A binder for this site on the chemotaxis protein methyltransferase from Sphingomonadaceae had to cover exposed nonpolar side chains while accommodating the arginines and lysines around them. Burying the first kind is generally favorable, but burying a charge without a partner is costly. All structures and binding effects described here are model predictions, and experiments might show otherwise.

Target sequence: MNDMTPRPFDGREYPYTPRDFAAVSAMVHAHSGICLPQTKTMLVYSRLVKLVRERGLRDFATYIDLIRRDPAERQRAIEAMTTNHTKFFREDHHFHQFEREVRPLLIDRLDAGGRVRMWCAAASTGEEPYSLAMSLLGVDRAEGRVIAGGDVAILGTDLSGAVLDVARRGLYPAALAQDIPDDLRRTWTRVSGGTMAVAPMLRDMVRYRRLNLLNAWPMRGRFDVIFCRNVMIYFDEPTRERLVARLVDQLAPGGYLYIGHSERIGGEAARRLRAIGQTVYRKDAA

Starting binder, an 84-residue minibinder: MKLSEKQLKEIKKVFIKMIKKEAKKYEKKKDEFDSLDEILMDIMDDISEDFAKYLSENGINPFAVNFAELYDIAEEMVDNYFKK

The predicted pose of the binder on its target:
């Protein structure tokens, strides 16, 4: 009955072949437009192996057959490929630069009755759009209320509707409050019972929409500020260059583009942007 | 093409070094994550391009590498590093 033999090496090795990678890459591209070049081979393994284990399957080939036949599991696989952990004020030097150099210009425009539009192109569960909103509104609640009452809006987009549902609710584990600068946290959040809620005023400033960045964009206006951080890591270089060109087109003259720390601007679009800080760029005024 | 035992050992050593370096960035931030699996995913994402570059620069076919073993190593390292 009892086995006293030492367990052999845990060889829960899941065979993973070039054919398996190619199949996943093709499926993800067909359903999301995301390109997974061979340099992403390890990323694909690490993101999907947990799903293979959860289903009790022996290998990736069997899992791939499942996602071909089952649209719900296919969607889970696609979301696993695009979902990353994020936090409030991720890469906080961007928000320091925004507060110092961009916010004053935007406030002046709102005070003059003008319009301000900002876009977070990889909104995820909403930490980035709400960080941007807090940075714009500032630490003085009365001043922030005046700003929020102006013609200002933030668009938050993501491929995953599920993360956007989380973002719309604006409820987070209380531990995430520690990433928010103390003054902004006290002004714009409430912590109770292990939960942190962002203020309704922040939620009212942000509109969340599902969007695949590689598809046609329904937005007709231009943006004064675009955040497109930590999402281009999933694209090959030609795709990244085309996306950046489209982002520059969507920027207002003199507008600002923020990208992630491991991302770079290349190609034709680089000529239309001037670097003004670490991974911060400004479009020519015209 | 088959990799020698020495090549496999060196590849594993490089991978472990990348995981250790990246894990340090998460040391003070671990409470921001719902689980150690989330930390593991972030670390794997952070190093994936550098590791792929290492393989390419050394003429190594990524499919000659045992990803299951490397993943298990990374999972164990993250668990040990951050377990309270």
């Amino acid at each position: 009955m009892n086995d006293m033999t030492p367990r052999p090496f845990d060889g829960r090795e899941y065979p993973y072949t070039p054919r398996d990678f190619a199949a996943v890459s093709a499926m993800v591209h067909a359903h999301s437009g995301i390109c997974l070049p061979q340099t992403k081979t390890m990323l694909v393994y690490s993101r999907l192996v947990k799903l293979v284990r959860e289903r009790g399957l022996r290998d990736f080939a069997t899992y791939i057959d499942l996602i071909r036949r089952d649209p719900a599991e296919r969607q889970r696989a696609i979301e696993a490929m695009t979902t990353n952990h994020t936090k409030f004020f991720r890469e906080d030097h961007h928000f320091h630069q925004f507060e110092r150099e961009v916010r004053p210009l935007l406030i002046d425009r709102l005070d003059a009755g003008g319009r301000v539009r900002m876009w977070c192109a990889a909104a995820s569960t909403g930490e980035e759009p709400y960080s941007l909103a807090m940075s714009l509104l500032g630490v003085d609640r009365a001043e922030g209320r005046v700003i929020a009452g102006g013609d200002v809006a933030i668009l938050g987009t993501d491929l995953s509707g599920a993360v956007l549902d989380v973002a719309r609710r604006g409820l987070y584990p209380a531990a995430l409050a520690q990433d928010i600068p103390d003054d902004l946290r006290r002004t714009w959040t409430r912590v109770s019972g292990g939960t942190m809620a962002v203020a309704p005023m922040l939620r009212d400033m942000v509109r969340y929409r599902r969007l695949n960045l590689l598809n046609a964009w329904p937005m007709r206006g231009r943006f004064d500020v675009i955040f497109c951080r930590n999402v281009m890591i999933y694209f090959d270089e030609p795709t990244r260059e085309r996306l950046v060109a489209r982002l520059v087109d969507q920027l207002a003259p003199g507008g600002y583009l923020y990208i992630g720390h491991s991302e770079r601007i290349g190609g034709e679009a680089a000529r239309r942007l001037r670097a003004i800080g670490q991974t911060v760029y400004r479009k020519d005024a015209a | 093409m088959k990799l020698s035992e020495k090549q496999l050992k060196e590849i594993k050593k490089v991978f472990i070094k990348m995981i250790k370096k990246e894990a340090k960035k998460y040391e003070k931030k671990k409470d921001e994550f719902d689980s150690l699996d989330e930390i593991l995913m972030d670390i794997m994402d952070d190093i994936s391009e550098d590791f792929a570059k290492y393989l390419s620069e050394n003429g190594i076919n990524p499919f000659a590498v045992n990803f299951a073993e490397l993943y298990d190593i990374a999972e164990e390292m993250v668990d040990n590093y951050f377990k309270k």

Each candidate was built on the reference, the best design up to that point, and compared with it. Mutated residues always belong to the binder, and the residues they touch belong to the target.

The first candidate combined Asp42 to Gln, Ala52 to Leu and Tyr71 to Thr. In helix 2, Asp42 had grazed the target's His85 and Ala52 had rested on Thr39, while Tyr71 in helix 3 had covered Tyr45, Ser46, Val49 and Arg53. Introduced together, these mutations were a large setback for predicted binding. The candidate could not be placed reliably on the target. Leucine may have crowded Thr39, but the three effects could not be separated.

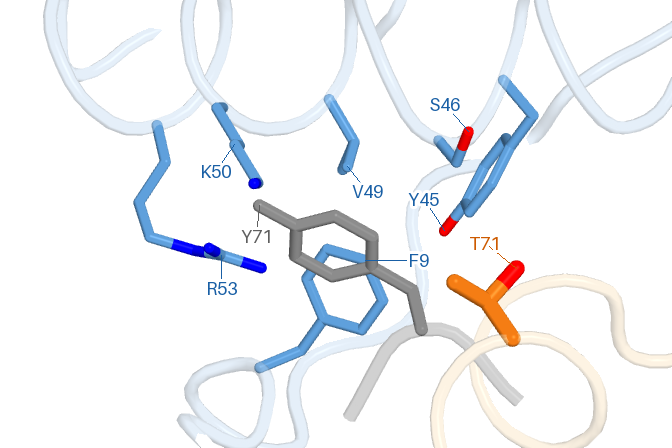
Tyr71 to Thr beside the target's Tyr45, Ser46, Val49 and Arg53, with the old side chain in gray, the new one in orange and target residues in blue. Only one of the repeated predictions is pictured each time, with dashes for its possible hydrogen bonds; only those that persist from model to model count as bonds in the text.

Asp37 to Asn came with Tyr71 to Phe. Asp37, in helix 2, had formed a salt bridge with the target's Lys50, and Tyr71 had spanned the patch from Tyr45 to Arg53. The sequence containing both was predicted to bind about as tightly as the reference and was not kept. The pose shifted, Asn37 only brushed Lys50, and Phe71 lay against Ser46 and Val49. The binder's Asp72 also lost its salt bridge to the target's Arg53, suggesting that neither ion pair was indispensable.

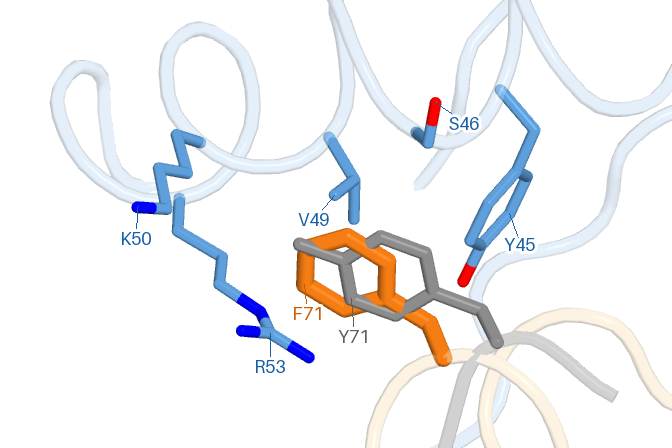
Tyr71 to Phe near the target's Tyr45, Ser46, Val49 and Arg53.

Met41 to Arg was paired with Phe63 to Lys. Met41 in helix 2 had touched the target's Ser46 and Arg47, and the loop residue Phe63 had nestled among Tyr16, Thr17, Pro18, Phe21 and Thr41. Modelled binding after these mutations remained comparable, and the reference stood. In a shifted pose, Arg41 sat against the like-charged Arg47 and Lys63 reached only Pro18. These poorer-looking contacts did not explain the level result.

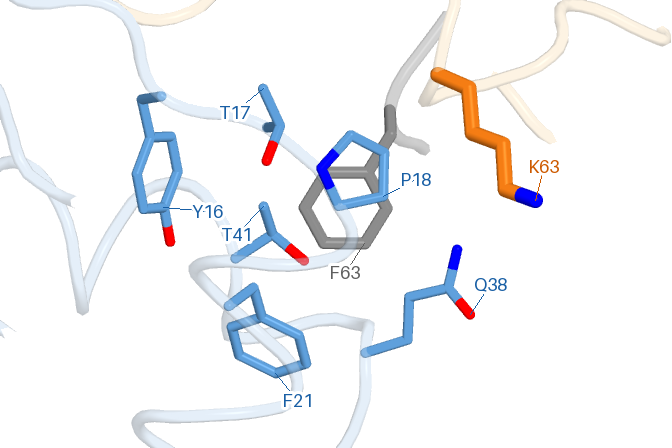
Phe63 to Lys with the target's Tyr16, Thr17, Pro18, Phe21 and Thr41.

Phe63 to Trp and Tyr71 to Ser altered the rings lying by the target's Pro18 and Val49, respectively. In this binder, the pair was a neutral change for predicted binding and was set aside. Trp63 kept all five of phenylalanine's neighbors, whereas Ser71 touched only Tyr45. The pose moved, and the binder's Asp45 traded the target's Arg47 for Lys40. A gain from the larger ring at 63 may have offset the ring lost at 71.

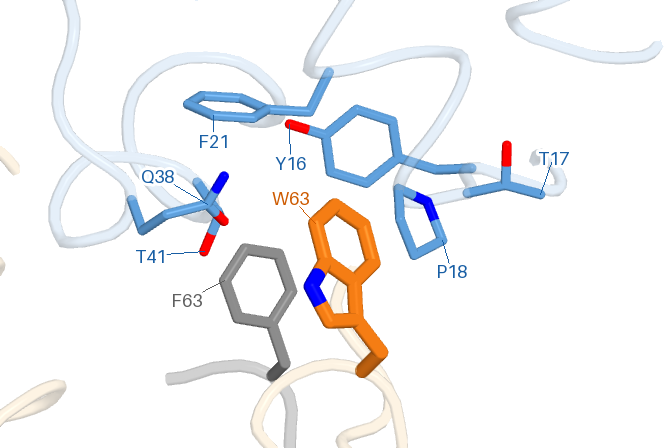
Phe63 to Trp among the target's Tyr16, Thr17, Pro18, Phe21 and Thr41.

Another candidate carried Phe33 to Asn, Phe63 to Met, Ala68 to Asp and Glu75 to Gly. The loop residues Phe33 and Phe63 had met the target's His85 and the Pro18 pocket. In helix 3, Ala68 had touched Glu13 and Glu75 had paired with Arg53. This sequence was predicted to bind far more loosely, and no dependable pose emerged. Plausible causes included two lost rings, a new carboxylate near Glu13 and a helix-weakening glycine.

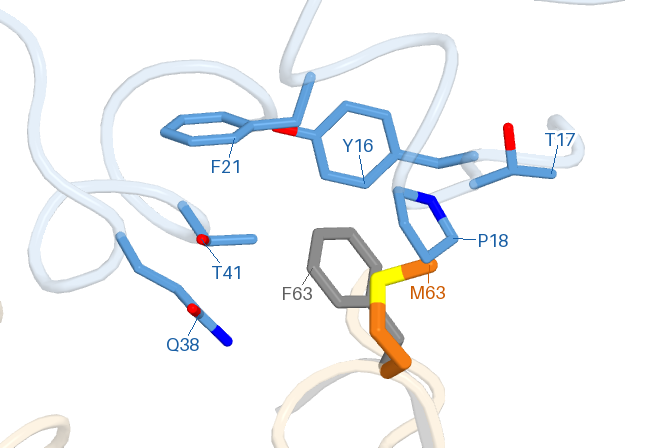
Phe63 to Met, laid onto the earlier design's pose, near the target's Tyr16, Pro18 and Phe21.

Asp37 to Asn, Asp42 to Asn, Ala52 to Leu and Phe63 to Leu were made together. The original residues had contacted the target's Lys50, His85 (faintly), Thr39 and the Pro18 pocket, respectively. Computed binding deteriorated sharply, leaving the binder's position uncertain. Like the first candidate, this one both neutralized Asp42 and enlarged Ala52, so either change was suspect, as was the missing ring at 63.

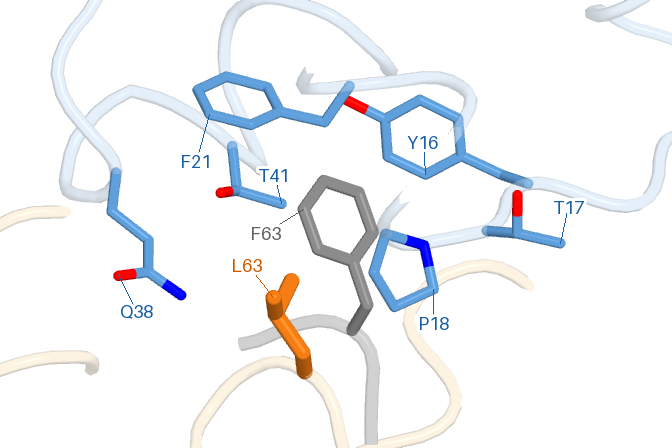
Phe63 to Leu beside the target's Tyr16, Pro18, Phe21 and Thr41.

Lys29 to Met and Leu40 to Tyr changed a loop residue and a helix 2 residue with no lasting target contact. They accompanied Ala52 to Phe, at the position facing the target's Thr39. The combination was a setback for predicted binding, with no trustworthy pose. All three candidates with a bulkier residue 52 had now lost ground, hinting at limited room there, although none tested it alone.

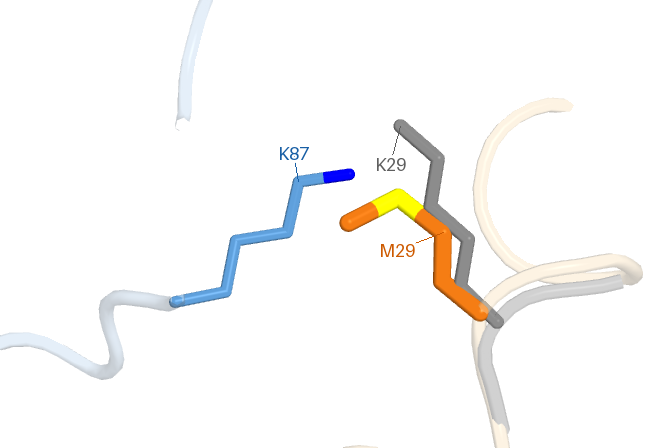
Lys29 to Met, laid onto the earlier design's pose, with the target's Lys87.

Glu32 to Gln and Phe33 to Leu lay in the loop before helix 2. Glu32 had sat near the target's like-charged Asp179, and Phe33 against His85. The sequence containing them bound with essentially unchanged tightness in the model and was not adopted. Gln32 skimmed Asp179, and Leu33 had no regular partner. Relief of repulsion may have balanced the lost packing, or this loop may have contributed little.

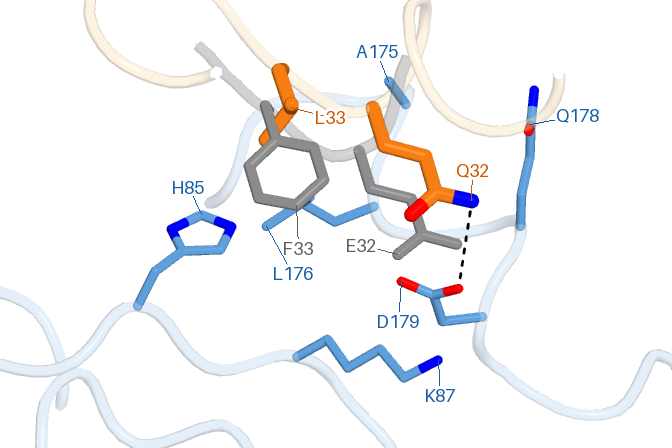
Glu32 to Gln and Phe33 to Leu near the target's His85, Lys87 and Asp179.

Asp31 to Thr was combined with Phe63 to Met. The loop residue Asp31 had only grazed the target's Ala175, while Phe63 had occupied the Pro18 pocket. Predicted binding deteriorated, and the complex could not be modelled with confidence. Given how little Asp31 touched, the flexible methionine was the likelier cause. However, the earlier tolerance of lysine at 63 argued against a strict need for a ring.

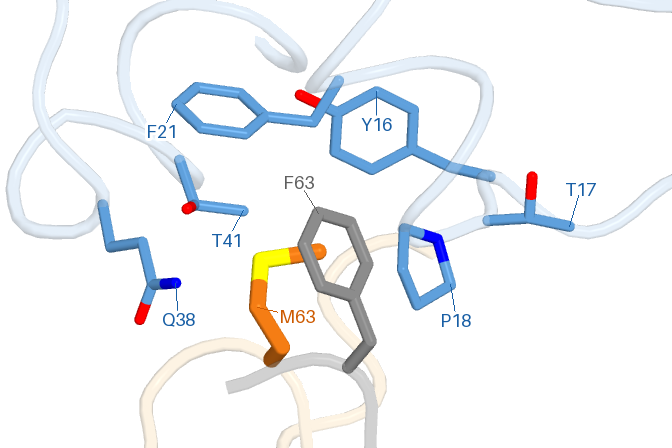
Phe63 to Met with the target's Tyr16, Thr17, Pro18, Phe21 and Thr41.

Glu38 to Asp and Asp45 to Ser in helix 2 joined Ala68 to Ile and Glu75 to Lys in helix 3. Glu38 had brushed the target's His85 and Ala68 had touched Glu13, while Asp45 and Glu75 had formed salt bridges with Arg47 and Arg53. The set was neutral for modelled binding, so the reference stayed. Asp38 lightly touched Lys50, Ser45 skimmed Leu43 and Arg47, and Lys75 found no stable partner. Ile68 settled against Gly11 and Tyr45, perhaps compensating for the two lost ion pairs.

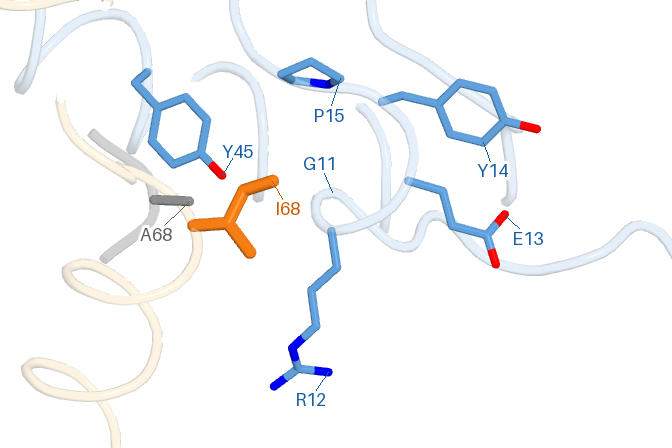
Ala68 to Ile near the target's Gly11, Glu13 and Tyr45.

Phe63 to Trp was then paired with Ala68 to Gly, changing the residues that had met the target's Pro18 pocket and Glu13. This sequence was predicted to bind more tightly and became the reference. Trp63 touched the same five residues as phenylalanine, and Gly68 just reached Tyr45. The broader indole probably covered more of the pocket, and glycine may have let helix 3 settle closer, but neither was tested alone.

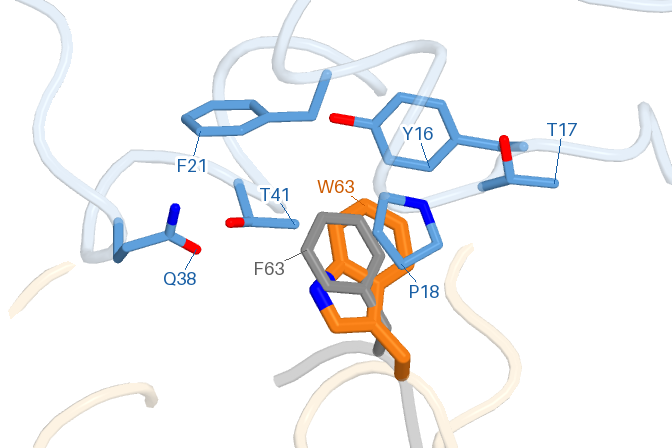
Phe63 to Trp among the target's Tyr16, Thr17, Pro18, Phe21 and Thr41.

On that background came Met41 to Gln, Glu49 to Asp, Phe67 to Tyr and Asp72 to Asn. In helix 2, Met41 had leaned on the target's Arg47, and Glu49 had grazed Thr39 and Lys40. In helix 3, Phe67 had contacted Tyr16, Thr41, Met42 and Tyr45, and Asp72 had touched Arg12. Predicted binding improved, and all four were carried forward.

Gln41 kept the Arg47 contact and hydrogen-bonded to Ser46, Asp49 formed salt bridges with Lys40 and Arg240, and Tyr67 retained its predecessor's neighbors. Asn72 lay against Phe9 and Gly11 and hydrogen-bonded to the backbone of Gly11 and Arg12, which suited an amide able to both donate and accept. The backbone of the binder's Asp31 and Phe33 also bonded to the target's Asn2. The gain probably came from these polar links added around preserved packing.

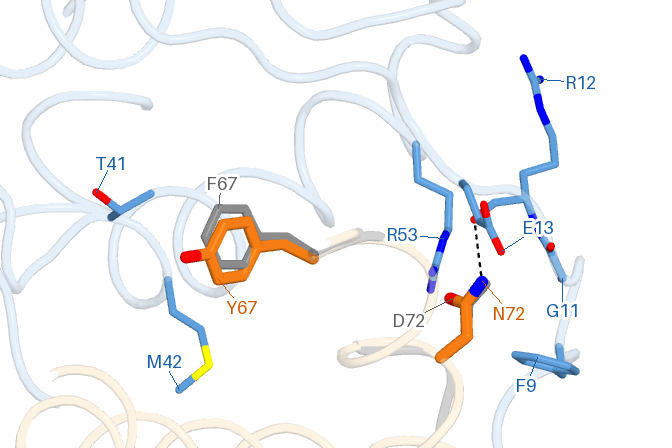
Phe67 to Tyr and Asp72 to Asn, with the old binder laid onto the new pose, near the target's Phe9, Gly11, Arg12, Thr41 and Met42.

Leu36 to Tyr, Glu38 to Arg and Ser48 to Gly in helix 2 were tried with Glu75 to Arg. Leu36 had rested on the target's Met4 and Pro6, Glu38 had brushed His85, and Ser48 had skimmed Thr39, Lys40, Met42 and Leu43. Glu75 had touched Phe9 and paired with Arg53. Together they were a neutral change for computed binding and were not retained. Tyr36 and Arg75 preserved the nonpolar contacts, while Arg38 and Gly48 touched the target only lightly. The Arg53 salt bridge and the bonds to Asn2 disappeared, so these were apparently dispensable.

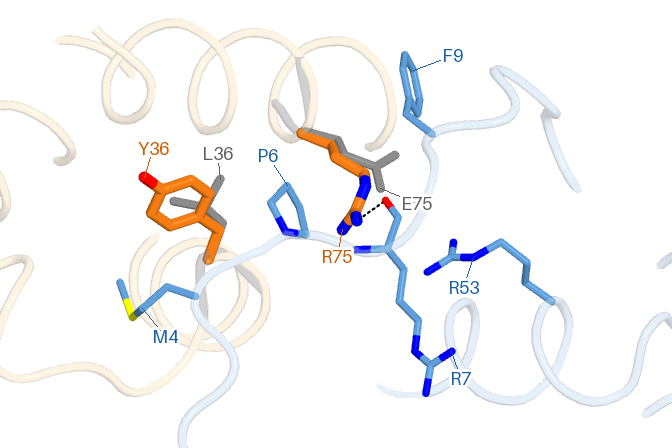
Leu36 to Tyr and Glu75 to Arg, with the old binder laid onto the new pose, near the target's Met4, Pro6, Phe9 and Arg53.

Ser35 to Trp, Leu36 to Phe and Gln41 to Asn clustered in and just before helix 2. Ser35 had grazed the target's Asp3 and Met4, Leu36 had covered Met4 and Pro6, and Gln41 had engaged Ser46 and Arg47. The resulting sequence was predicted to bind more loosely and was dropped. Trp35 reached His85 and Leu176, but Phe36 lost steady contact, Asn41 merely brushed Ser46 and Lys50, and the Asn2 bonds vanished. Since tyrosine had fitted at 36, ring size was an unlikely cause. Trp35 may have displaced the loop, and asparagine was probably too short to replace glutamine.

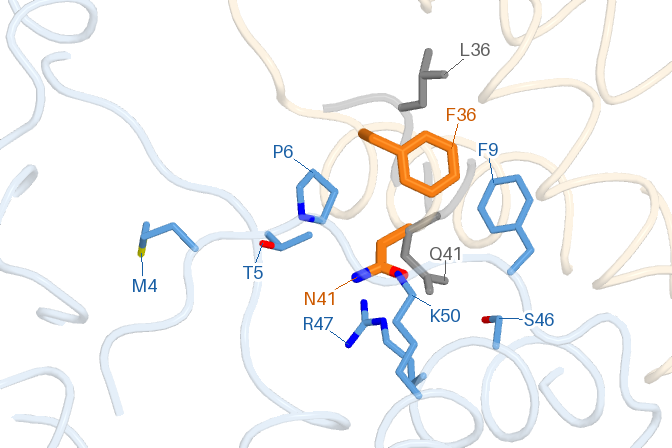
Leu36 to Phe and Gln41 to Asn with the target's Met4, Pro6, Ser46, Arg47 and Lys50.

Lys25 to Phe, Ser48 to Asn and Tyr71 to Phe placed one mutation in each helix. Lys25 had lacked a steady partner, Ser48 had lightly touched the target between Thr39 and Leu43, and Tyr71 had covered Tyr45, Ser46 and Val49. Modelled binding improved, making this the new reference. Phe25 lay against His261, and Asn48 hydrogen-bonded to the backbone of Thr39 and Leu43 while contacting Lys40 and Leu43. Phe71 kept the same three neighbors. The binder's Glu22 also gained a hydrogen bond to the target's His261, and its Lys29 a salt bridge to Asp92. The new contacts at 25 and 48 seemed the likeliest sources of the gain.

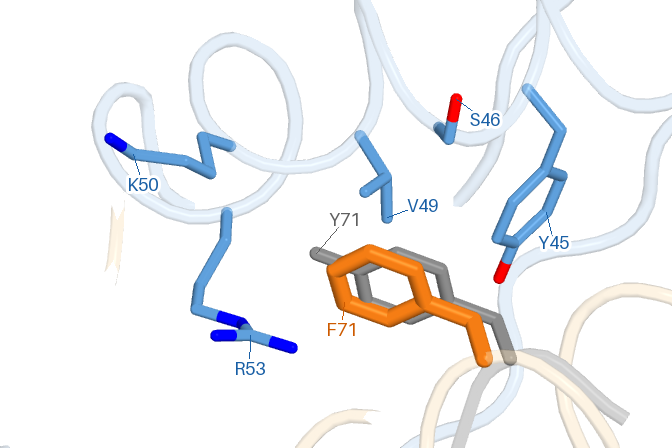
Tyr71 to Phe beside the target's Tyr45, Ser46 and Val49.

That candidate was the best overall, with a confidently modelled interface and far better predicted binding than the start. It carried Phe25, Gln41, Asn48, Asp49, Trp63, Tyr67, Gly68, Phe71 and Asn72.

Final sequence: MKLSEKQLKEIKKVFIKMIKKEAKFYEKKKDEFDSLDEILQDIMDDINDDFAKYLSENGINPWAVNYGELFNIAEEMVDNYFKK

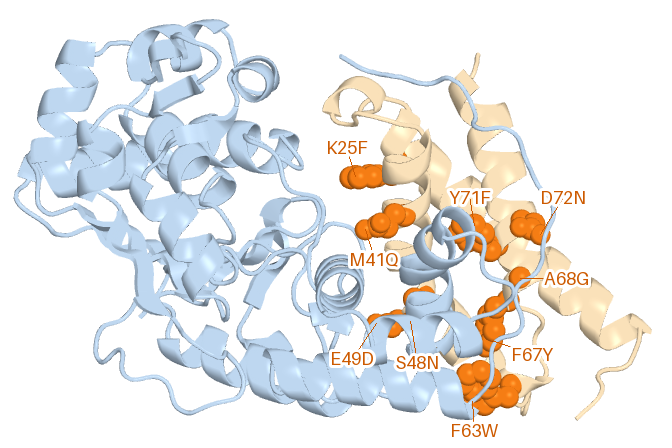
The whole final complex, with the target in pale blue, the binder in pale orange and side chains that differ from the start as orange spheres.

For this target, the predictions favored aromatic side chains at binder position 63 in the Pro18 pocket, at 67 and 71 around Tyr45, and at 25 against His261. The binder's Phe15, Met44, Ile47 and Phe51 provided nonpolar cover for the target's Met42. Asparagines at 48 and 72 suited exposed target backbone, and glutamine at 41 had the reach to lie along Arg47. Carboxylates at 37, 42, 45, 49 and 50 met the target's basic side chains, although those at 37 and 45 could be lost with little predicted cost.

The predictions argued against bulk at binder position 52, methionine or leucine at 63, neutralizing Asp42, and tryptophan at 35 together with a shortened residue 41. Because every candidate changed several residues, these preferences were inferred from combinations.